# Designing an antibody Fv against a Streptomyces carrier domain

A serine at the start of a helix marks this site on a carrier domain-containing protein from Streptomyces. It lies in the Asp-Ser motif where carrier domains typically receive their phosphopantetheine arm.

Target sequence: MADNSVPQTFEELRAAVAGRVGLSPAEIGKEDSLFEVGLDSVTAQSLIGSWRRAGLDRPTHEFLDSPTLGGWWRLLAKG

Starting design: VH: EVKLVESGPELKKPGETVKISCKASGFTFTKYTMNWVKQAPGKGLKWMGWINAGTGKTTYADDFKGRFAFSLETSASTAYLQINNLKNEDTATYFCARAERKFGGLLYWGQGTTLTVSS VL: DIVMTQAPATLSVTPGDRVSLSCRASQSVYGDLYWYQQKSHESPRLLLKYISTSVSGIPSRFSGSGSGSDFTLTINSVEPEDVGMYYCQNNFNNIGTFGGGTKLEIK

Predicted complex (target, then binder):
């Protein structure tokens, strides 16, 4: 995974997650459980961690508590 | 159809070594992890760890860091559990299991291999 | 490794009862929580994934709830075939530790 920058749009977020789970972005709905689509906790933490290293000021647990693209986008858009 | 078929029962003495096999079919073996689970007679399930069939990477639960080794024969779609320097407390049924995806809840289970270790 | 604690150890019930089985983790496992049933002399069967999502073919009387480190398996109306052991498991950080189990038996 070469791109570790913080997603700046919902579409960038969706693509980052889709790439990690081997799905097309269209296959992941905004309110689908990310764990159920195959984003395991190690991969999720790695992805969030790369965003935090790139400057995201949100704790990892907030993402894990709300594991949907919609939930993650609300966290990314505000911070 | 996903199937996991384990090798037959084993009877061993303390100090010996056993190697249990788990032959997989019905899926691309190298895309998944194989989990091993111990169940001593009358006891609960104890997760032992996994091996990534694609990379060979292993992870062992804390209680199984030592005498236990996971390995693969990828050309035969087979995972192995080896237990060295057998002890009486190794008497158990050993399951192989695969998650629905690479990780997660264990959806597919072998039938179990019974190991008896007696002096 | 995360410690999973199940209670009660044994639960004796009458068919038709609504029962709840407790599972607690030593730290938050978020949604990475699974429930299994094991009948006598059988391999375990995955019942619920991600706390509450039913696996295909599992009767609707099995439901899951909870969050963080505190989880419940509920059987709305126990059937005689539900006799067996029930285990919770987390897979947080790809370490798949089981609880000690709850034995469900019929009075």
């Amino acid at each position: 995974m070469a791109d570790n920058s913080v997603p700046q749009t919902f579409e960038e977020l969706r693509a980052a997650v889709a790439g990690r789970v081997g799905l097309s972005p269209a296959e992941i709905g905004k309110e689908d459980s990310l764990f159920e689509v195959g984003l395991d906790s190690v991969t999720a933490q790695s992805l969030i961690g790369s965003w935090r290293r790139a400057g995201l000021d949100r704790p990892t647990h907030e993402f894990l508590d709300s594991p949907t693209l919609g939930g993650w986008w609300r966290l990314l858009a505000k911070g | 159809e996903v199937k996991l078929v384990e090798s037959g029962p084993e009877l061993k003495k303390p100090g010996e070594t056993v190697k249990i096999s788990c032959k997989a079919s019905g899926f691309t073996f190298t895309k998944y992890t194989m989990n091993w689970v111990k169940q001593a007679p009358g006891k609960g399930l104890k997760w032992m760890g996994w091996i990534n069939a694609g990379t060979g990477k292993t992870t062992y639960a804390d209680d199984f860091k030592g005498r236990f080794a996971f390995s693969l024969e990828t050309s035969a779609s087979t995972a192995y559990l080896q237990i060295n320097n057998l002890k009486n407390e190794d008497t158990a049924t050993y399951f192989c299991a695969r998650a629905e995806r690479k990780f997660g809840g264990l959806l597919y289970w072998g039938q179990g291999t019974t190991l008896t270790v007696s002096s | 490794d995360i410690v999973m604690t199940q209670a009660p150890a044994t639960l004796s019930v009458t068919p038709g009862d609504r029962v709840s089985l407790s599972c607690r983790a030593s730290q938050s496992v978020y949604g990475d929580l699974y429930w299994y049933q094991q009948k006598s002399h059988e391999s375990p069967r995955l019942l619920l994934k991600y706390i509450s999502t039913s696996v295909s073919g599992i009767p609707s009387r099995f439901s899951g709830s909870g969050s963080g480190s505190d989880f419940t398996l509920t059987i709305n109306s126990v059937e005689p075939e539900d006799v067996g052991m029930y285990y919770c498991q987390n897979n947080f950080n790809n370490i798949g530790t089981f609880g000690g189990g709850t034995k469900l038996e019929i009075k």

Numbering runs sequentially along each chain, without an antibody scheme. Binder residues are marked VH or VL, and target residues carry no prefix. All structures and binding effects here come from computation rather than experiment.

Initially the serine, S41, meets VL F92 and the backbone of VL N93. CDR-H3 and CDR-L2 cover the stretch from F35 to D40, while CDR-L1 reaches H61, L64 and D65.

## VL Y30T

VL Y30, in CDR-L1, rests against the helical residues H61, L64 and D65. With threonine there, predicted binding is weaker, and the starting sequence remains the working design. No reliable pose emerges, but threonine is probably too short to span this patch.

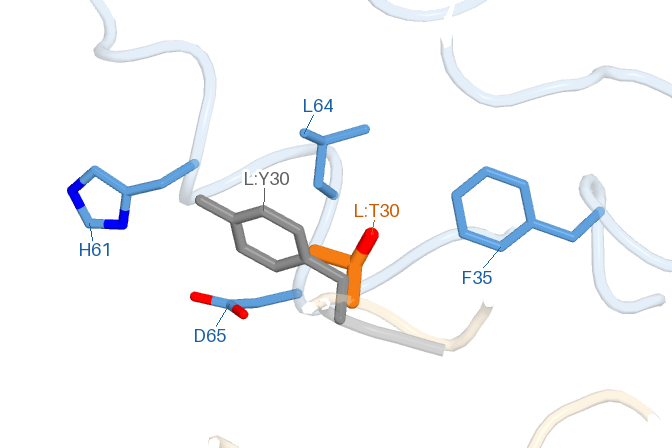
VL Y30T is laid onto the earlier pose, with the old side chain gray, the new one orange and target residues F35, H61, L64 and D65 blue. Here and below, any dashes link polar atoms that lie close in one sampled model; the text follows the consensus of the predictions, so the two can differ.

## VL D32Y

Tyrosine replaces a CDR-L1 aspartate that only grazes S41. The result is a large predicted gain, and the variant becomes the working design. The tyrosine lies against F35, D40 and S41 and hydrogen-bonds to the backbone of L39 and S41. It likely fills an empty space while removing a negative charge near D40.

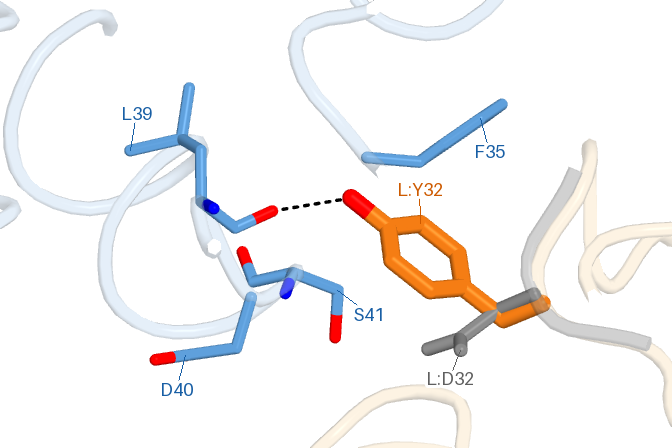
VL D32Y is shown with F35, L39, D40 and S41.

## VL Y32R

Arginine takes the place of that tyrosine beside F35 and L39 to S41. This variant is expected to be a much weaker binder, so tyrosine stays. It cannot be placed with confidence, which suggests that a flexible, positive side chain cannot stand in for the ring, even near acidic D40.

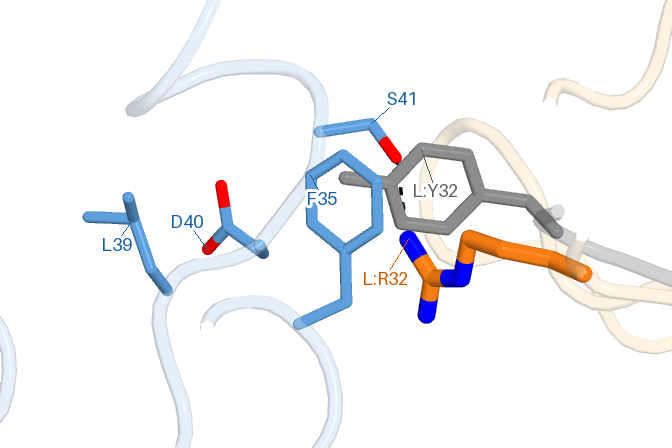
VL Y32R appears beside F35, L39, D40 and S41.

## VL F92I

VL F92, in CDR-L3, touches S41, Q45 and L64 and here becomes isoleucine. The predicted effect is strongly negative, and phenylalanine is kept. There is no dependable pose; a shorter, branched side chain may fail to bridge the two target helices.

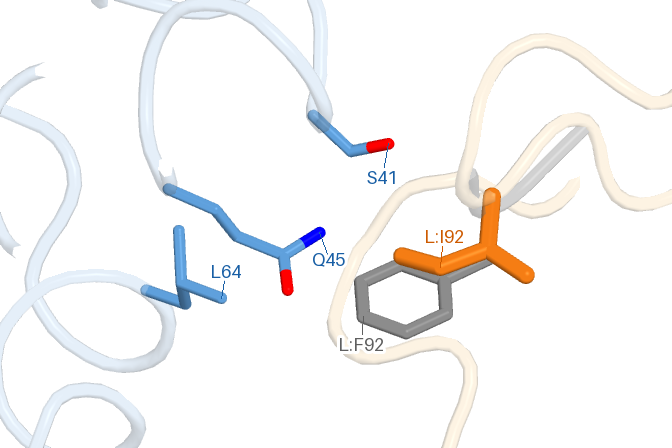
VL F92I is drawn with S41, Q45 and L64.

## VL Y30G and VL Y50L

Glycine replaces the ring on H61, L64 and D65. Leucine replaces VL Y50 of CDR-L2, which contacts F35 and E36 and hydrogen-bonds to the F35 backbone. The pair brings a large predicted loss and is dropped. The pose is uncertain, plausibly because two aromatic contacts vanish together, though their shares cannot be separated.

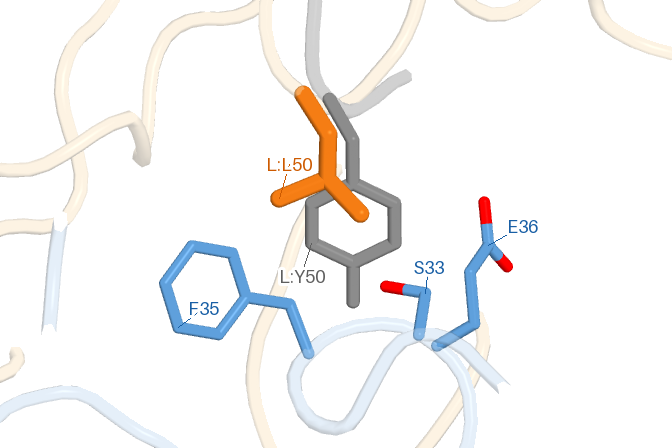
VL Y50L is shown near S33, F35 and E36.

## VH R101F and VL N91D

VH R101, in CDR-H3, hydrogen-bonds to the E36 backbone and touches V37, while VL N91, in CDR-L3, only brushes S41. With phenylalanine and aspartate respectively, predicted binding is stronger, and both enter the working design. VH F101 lies across E36, V37 and G38, whereas VL D91 still hardly reaches S41. Broader packing by the ring is a plausible cause, but neither substitution is tested alone.

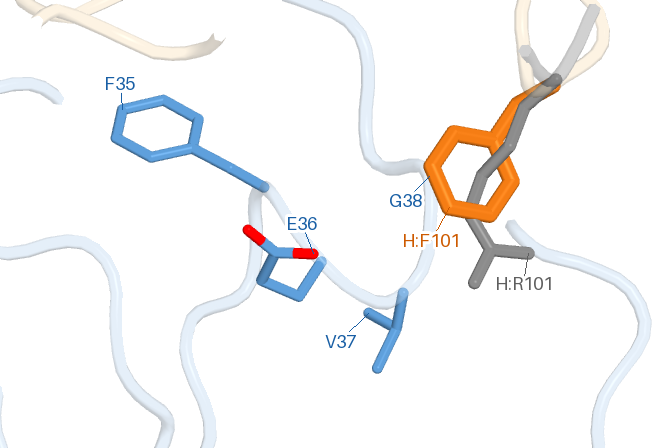
VH R101F appears with F35, E36, V37 and G38.

## VL Y30F

This substitution removes the hydroxyl from the tyrosine facing H61, L64 and D65. Predicted binding is about the same, and the working design keeps tyrosine. Phenylalanine meets the same residues, so the ring seems to be what matters, consistent with the threonine result.

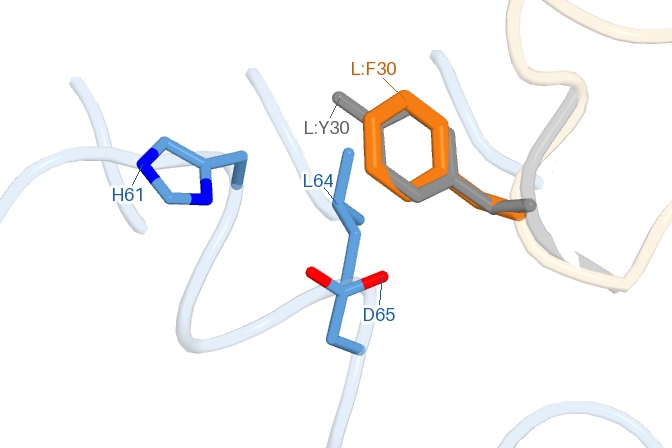
VL Y30F is drawn against H61, L64 and D65.

## VL T53H

Histidine replaces VL T53 of CDR-L2, which in the working design only skims E36. The predicted effect is neutral, and threonine stays. Histidine does hydrogen-bond to E36, but a bond at the rim may be worth little more than the bonds to water it displaces.

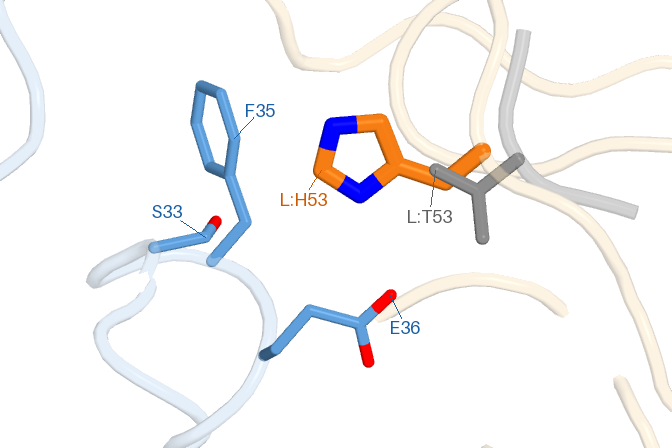
VL T53H is shown with S33, F35 and E36.

## VL Y32L and VL F92T

Both rings flanking S41 change: leucine replaces the one reaching F35, L39 and D40, and threonine the one reaching Q45 and L64. Predicted binding is far weaker, and neither is adopted. No trustworthy pose is found. The result fits the single substitutions at these positions, which suggest a need for large rings around the serine.

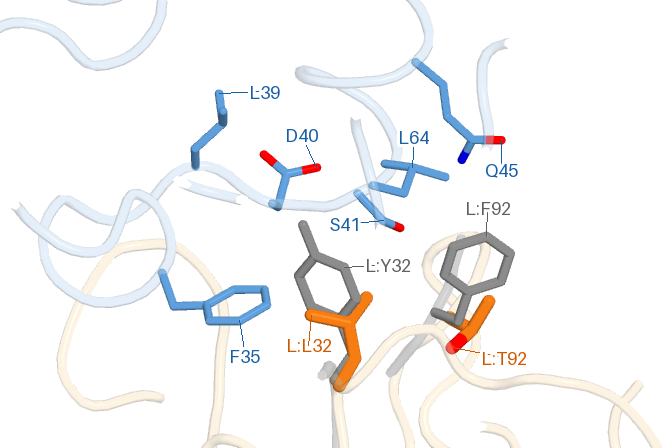
VL Y32L and VL F92T are laid onto the earlier pose near F35, D40, S41, Q45 and L64.

## VL Y50F

VL Y50 currently sits on F35 and hydrogen-bonds to its backbone. Changing it to phenylalanine gives a predicted loss, so tyrosine remains. The new ring touches F35 and E36 without the hydrogen bond. Meanwhile VH F103 gains contact with G38 and L39, and VH F101 loses V37. Removing the polar group may shift how the Fv sits.

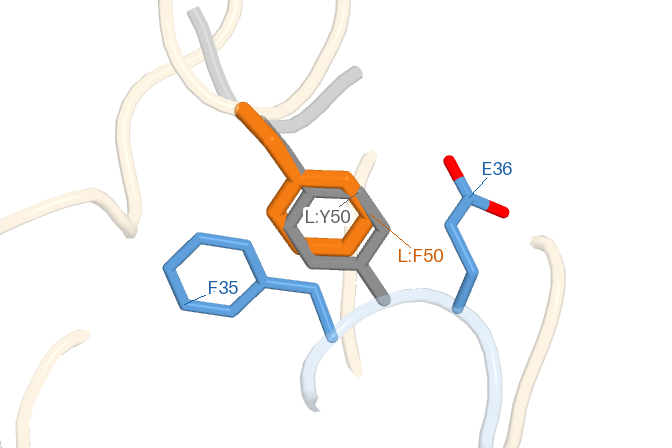
VL Y50F appears next to F35 and E36.

## VL Y50H

The same tyrosine on F35 now becomes histidine. Predicted binding scarcely changes, and the working design stands. Histidine touches F35 but also lacks the backbone hydrogen bond, so that bond alone cannot explain the phenylalanine result. The position may simply prefer a ring with some polarity.

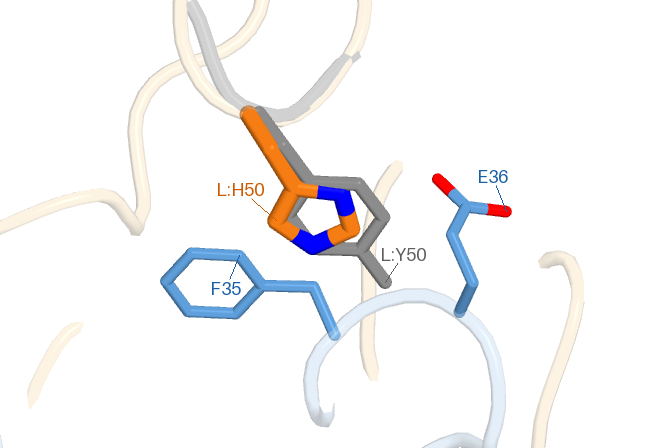
VL Y50H is drawn with F35 and E36.

## VH F103G

Glycine removes the CDR-H3 ring that leans on D40. The variant is expected to be a far weaker binder and is set aside. Its placement is unresolved; lost packing and a more flexible loop could both contribute.

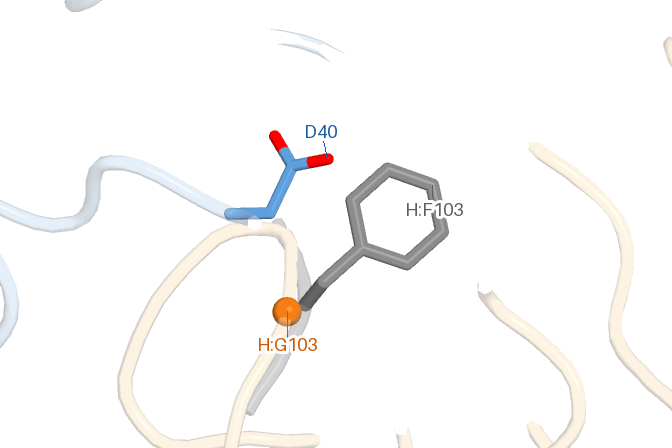
VH F103G is laid onto the earlier pose beside D40.

## VH N52D

Aspartate replaces a CDR-H2 asparagine that has no consistent contact with the target. The predicted effect is positive, and the substitution joins the working design. VH D52 makes no lasting contact either, although VL Y50 and VL T53 now pack against E36. The effect may be indirect, and the contacts do not explain it.

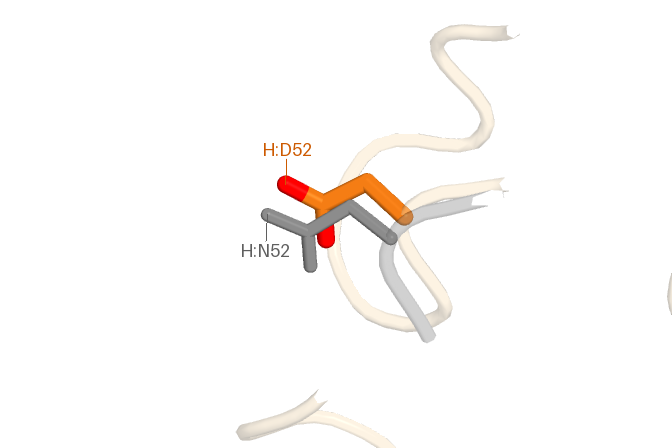
VH N52D is shown with no target residue close enough to draw.

## VL Y30D and VL N94R

Aspartate replaces the ring on H61, L64 and D65. Arginine replaces VL N94 of CDR-L3, which hydrogen-bonds to D40 and touches V42. A large predicted loss follows, leaving the working design unchanged. No pose is convincing. Trading a ring for a negative charge near D65 is a likely cost, but the arginine may also contribute.

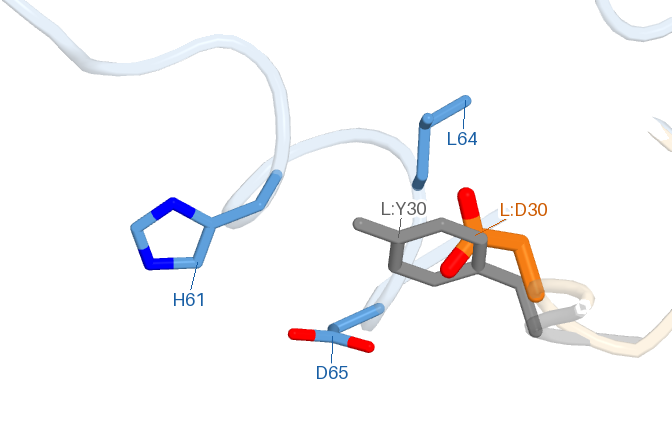
VL Y30D is laid onto the earlier pose with H61, L64 and D65.

## VL Y32D

The tyrosine contacting F35 and L39 to S41 reverts to the original aspartate. Predicted binding is much weaker, so tyrosine is retained. The variant has no reliable pose, suggesting that the substitutions adopted since cannot compensate for this residue's packing and backbone hydrogen bonds.

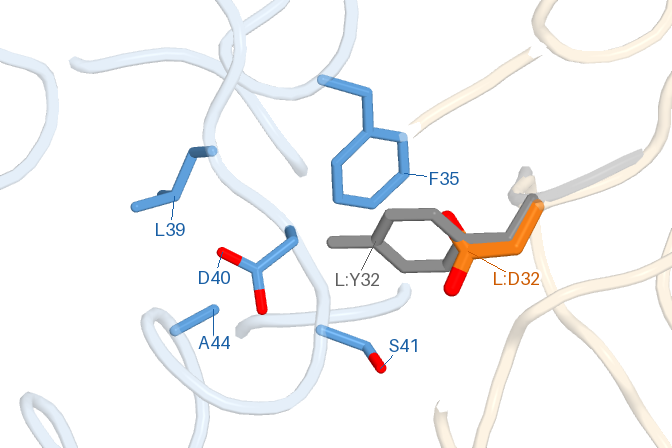
VL Y32D is laid onto the earlier pose near F35, L39, D40, S41 and A44.

## VH F101N and VL N94I

Asparagine replaces the ring across E36, V37 and G38, and isoleucine replaces the asparagine at D40 and V42. The predicted effect is sharply negative, and both are discarded. VH N101 hydrogen-bonds to the E36 backbone and touches G38 but loses V37. VL I94 contacts D40 and V42 without the hydrogen bond. Reduced packing, the missing bond or both could be responsible.

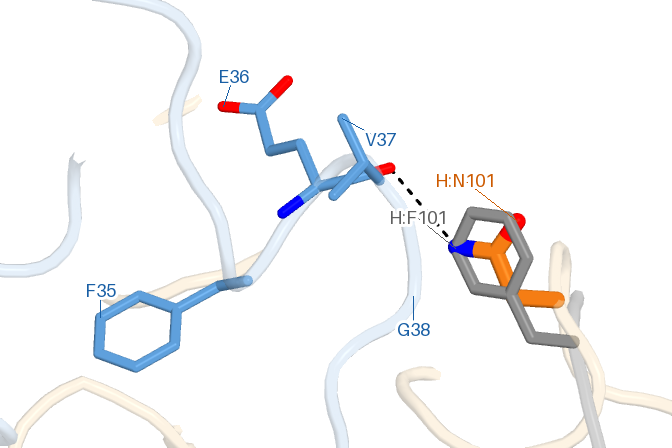
VH F101N is shown with F35, E36, V37 and G38.

## The design with VH N52D, VH R101F, VL D32Y and VL N91D

The best design overall carries these four substitutions. It is expected to be a much stronger binder than the starting Fv, and its interface is modelled with confidence.

Final design: VH: EVKLVESGPELKKPGETVKISCKASGFTFTKYTMNWVKQAPGKGLKWMGWIDAGTGKTTYADDFKGRFAFSLETSASTAYLQINNLKNEDTATYFCARAEFKFGGLLYWGQGTTLTVSS VL: DIVMTQAPATLSVTPGDRVSLSCRASQSVYGYLYWYQQKSHESPRLLLKYISTSVSGIPSRFSGSGSGSDFTLTINSVEPEDVGMYYCQNDFNNIGTFGGGTKLEIK

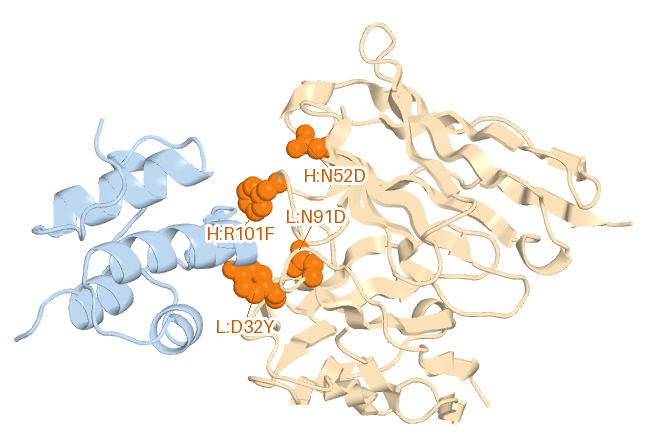
The final complex shows the target in pale blue and the binder in pale orange, with side chains that differ from the start as orange spheres.

## What this target wants from a binder

The predictions favor aromatic rings around S41 and the loop before it. The clearest preference is tyrosine at VL 32, which combines packing with hydrogen bonds to the target backbone. Phenylalanine suits VL 92, between S41 and L64, and VH 103, against D40. VL 30 accepts tyrosine or phenylalanine, while VL 50 does best with a polar ring, tyrosine or histidine.

Phenylalanine at VH 101, aspartate at VL 91 and asparagine at VL 94 are supported only by paired substitutions. Aspartate at VH 52 is favored without steady target contact.

The predictions argue against replacing interface rings with small, aliphatic or charged side chains, above all at VL 32, and show no clear benefit from an added hydrogen bond to E36 at the rim.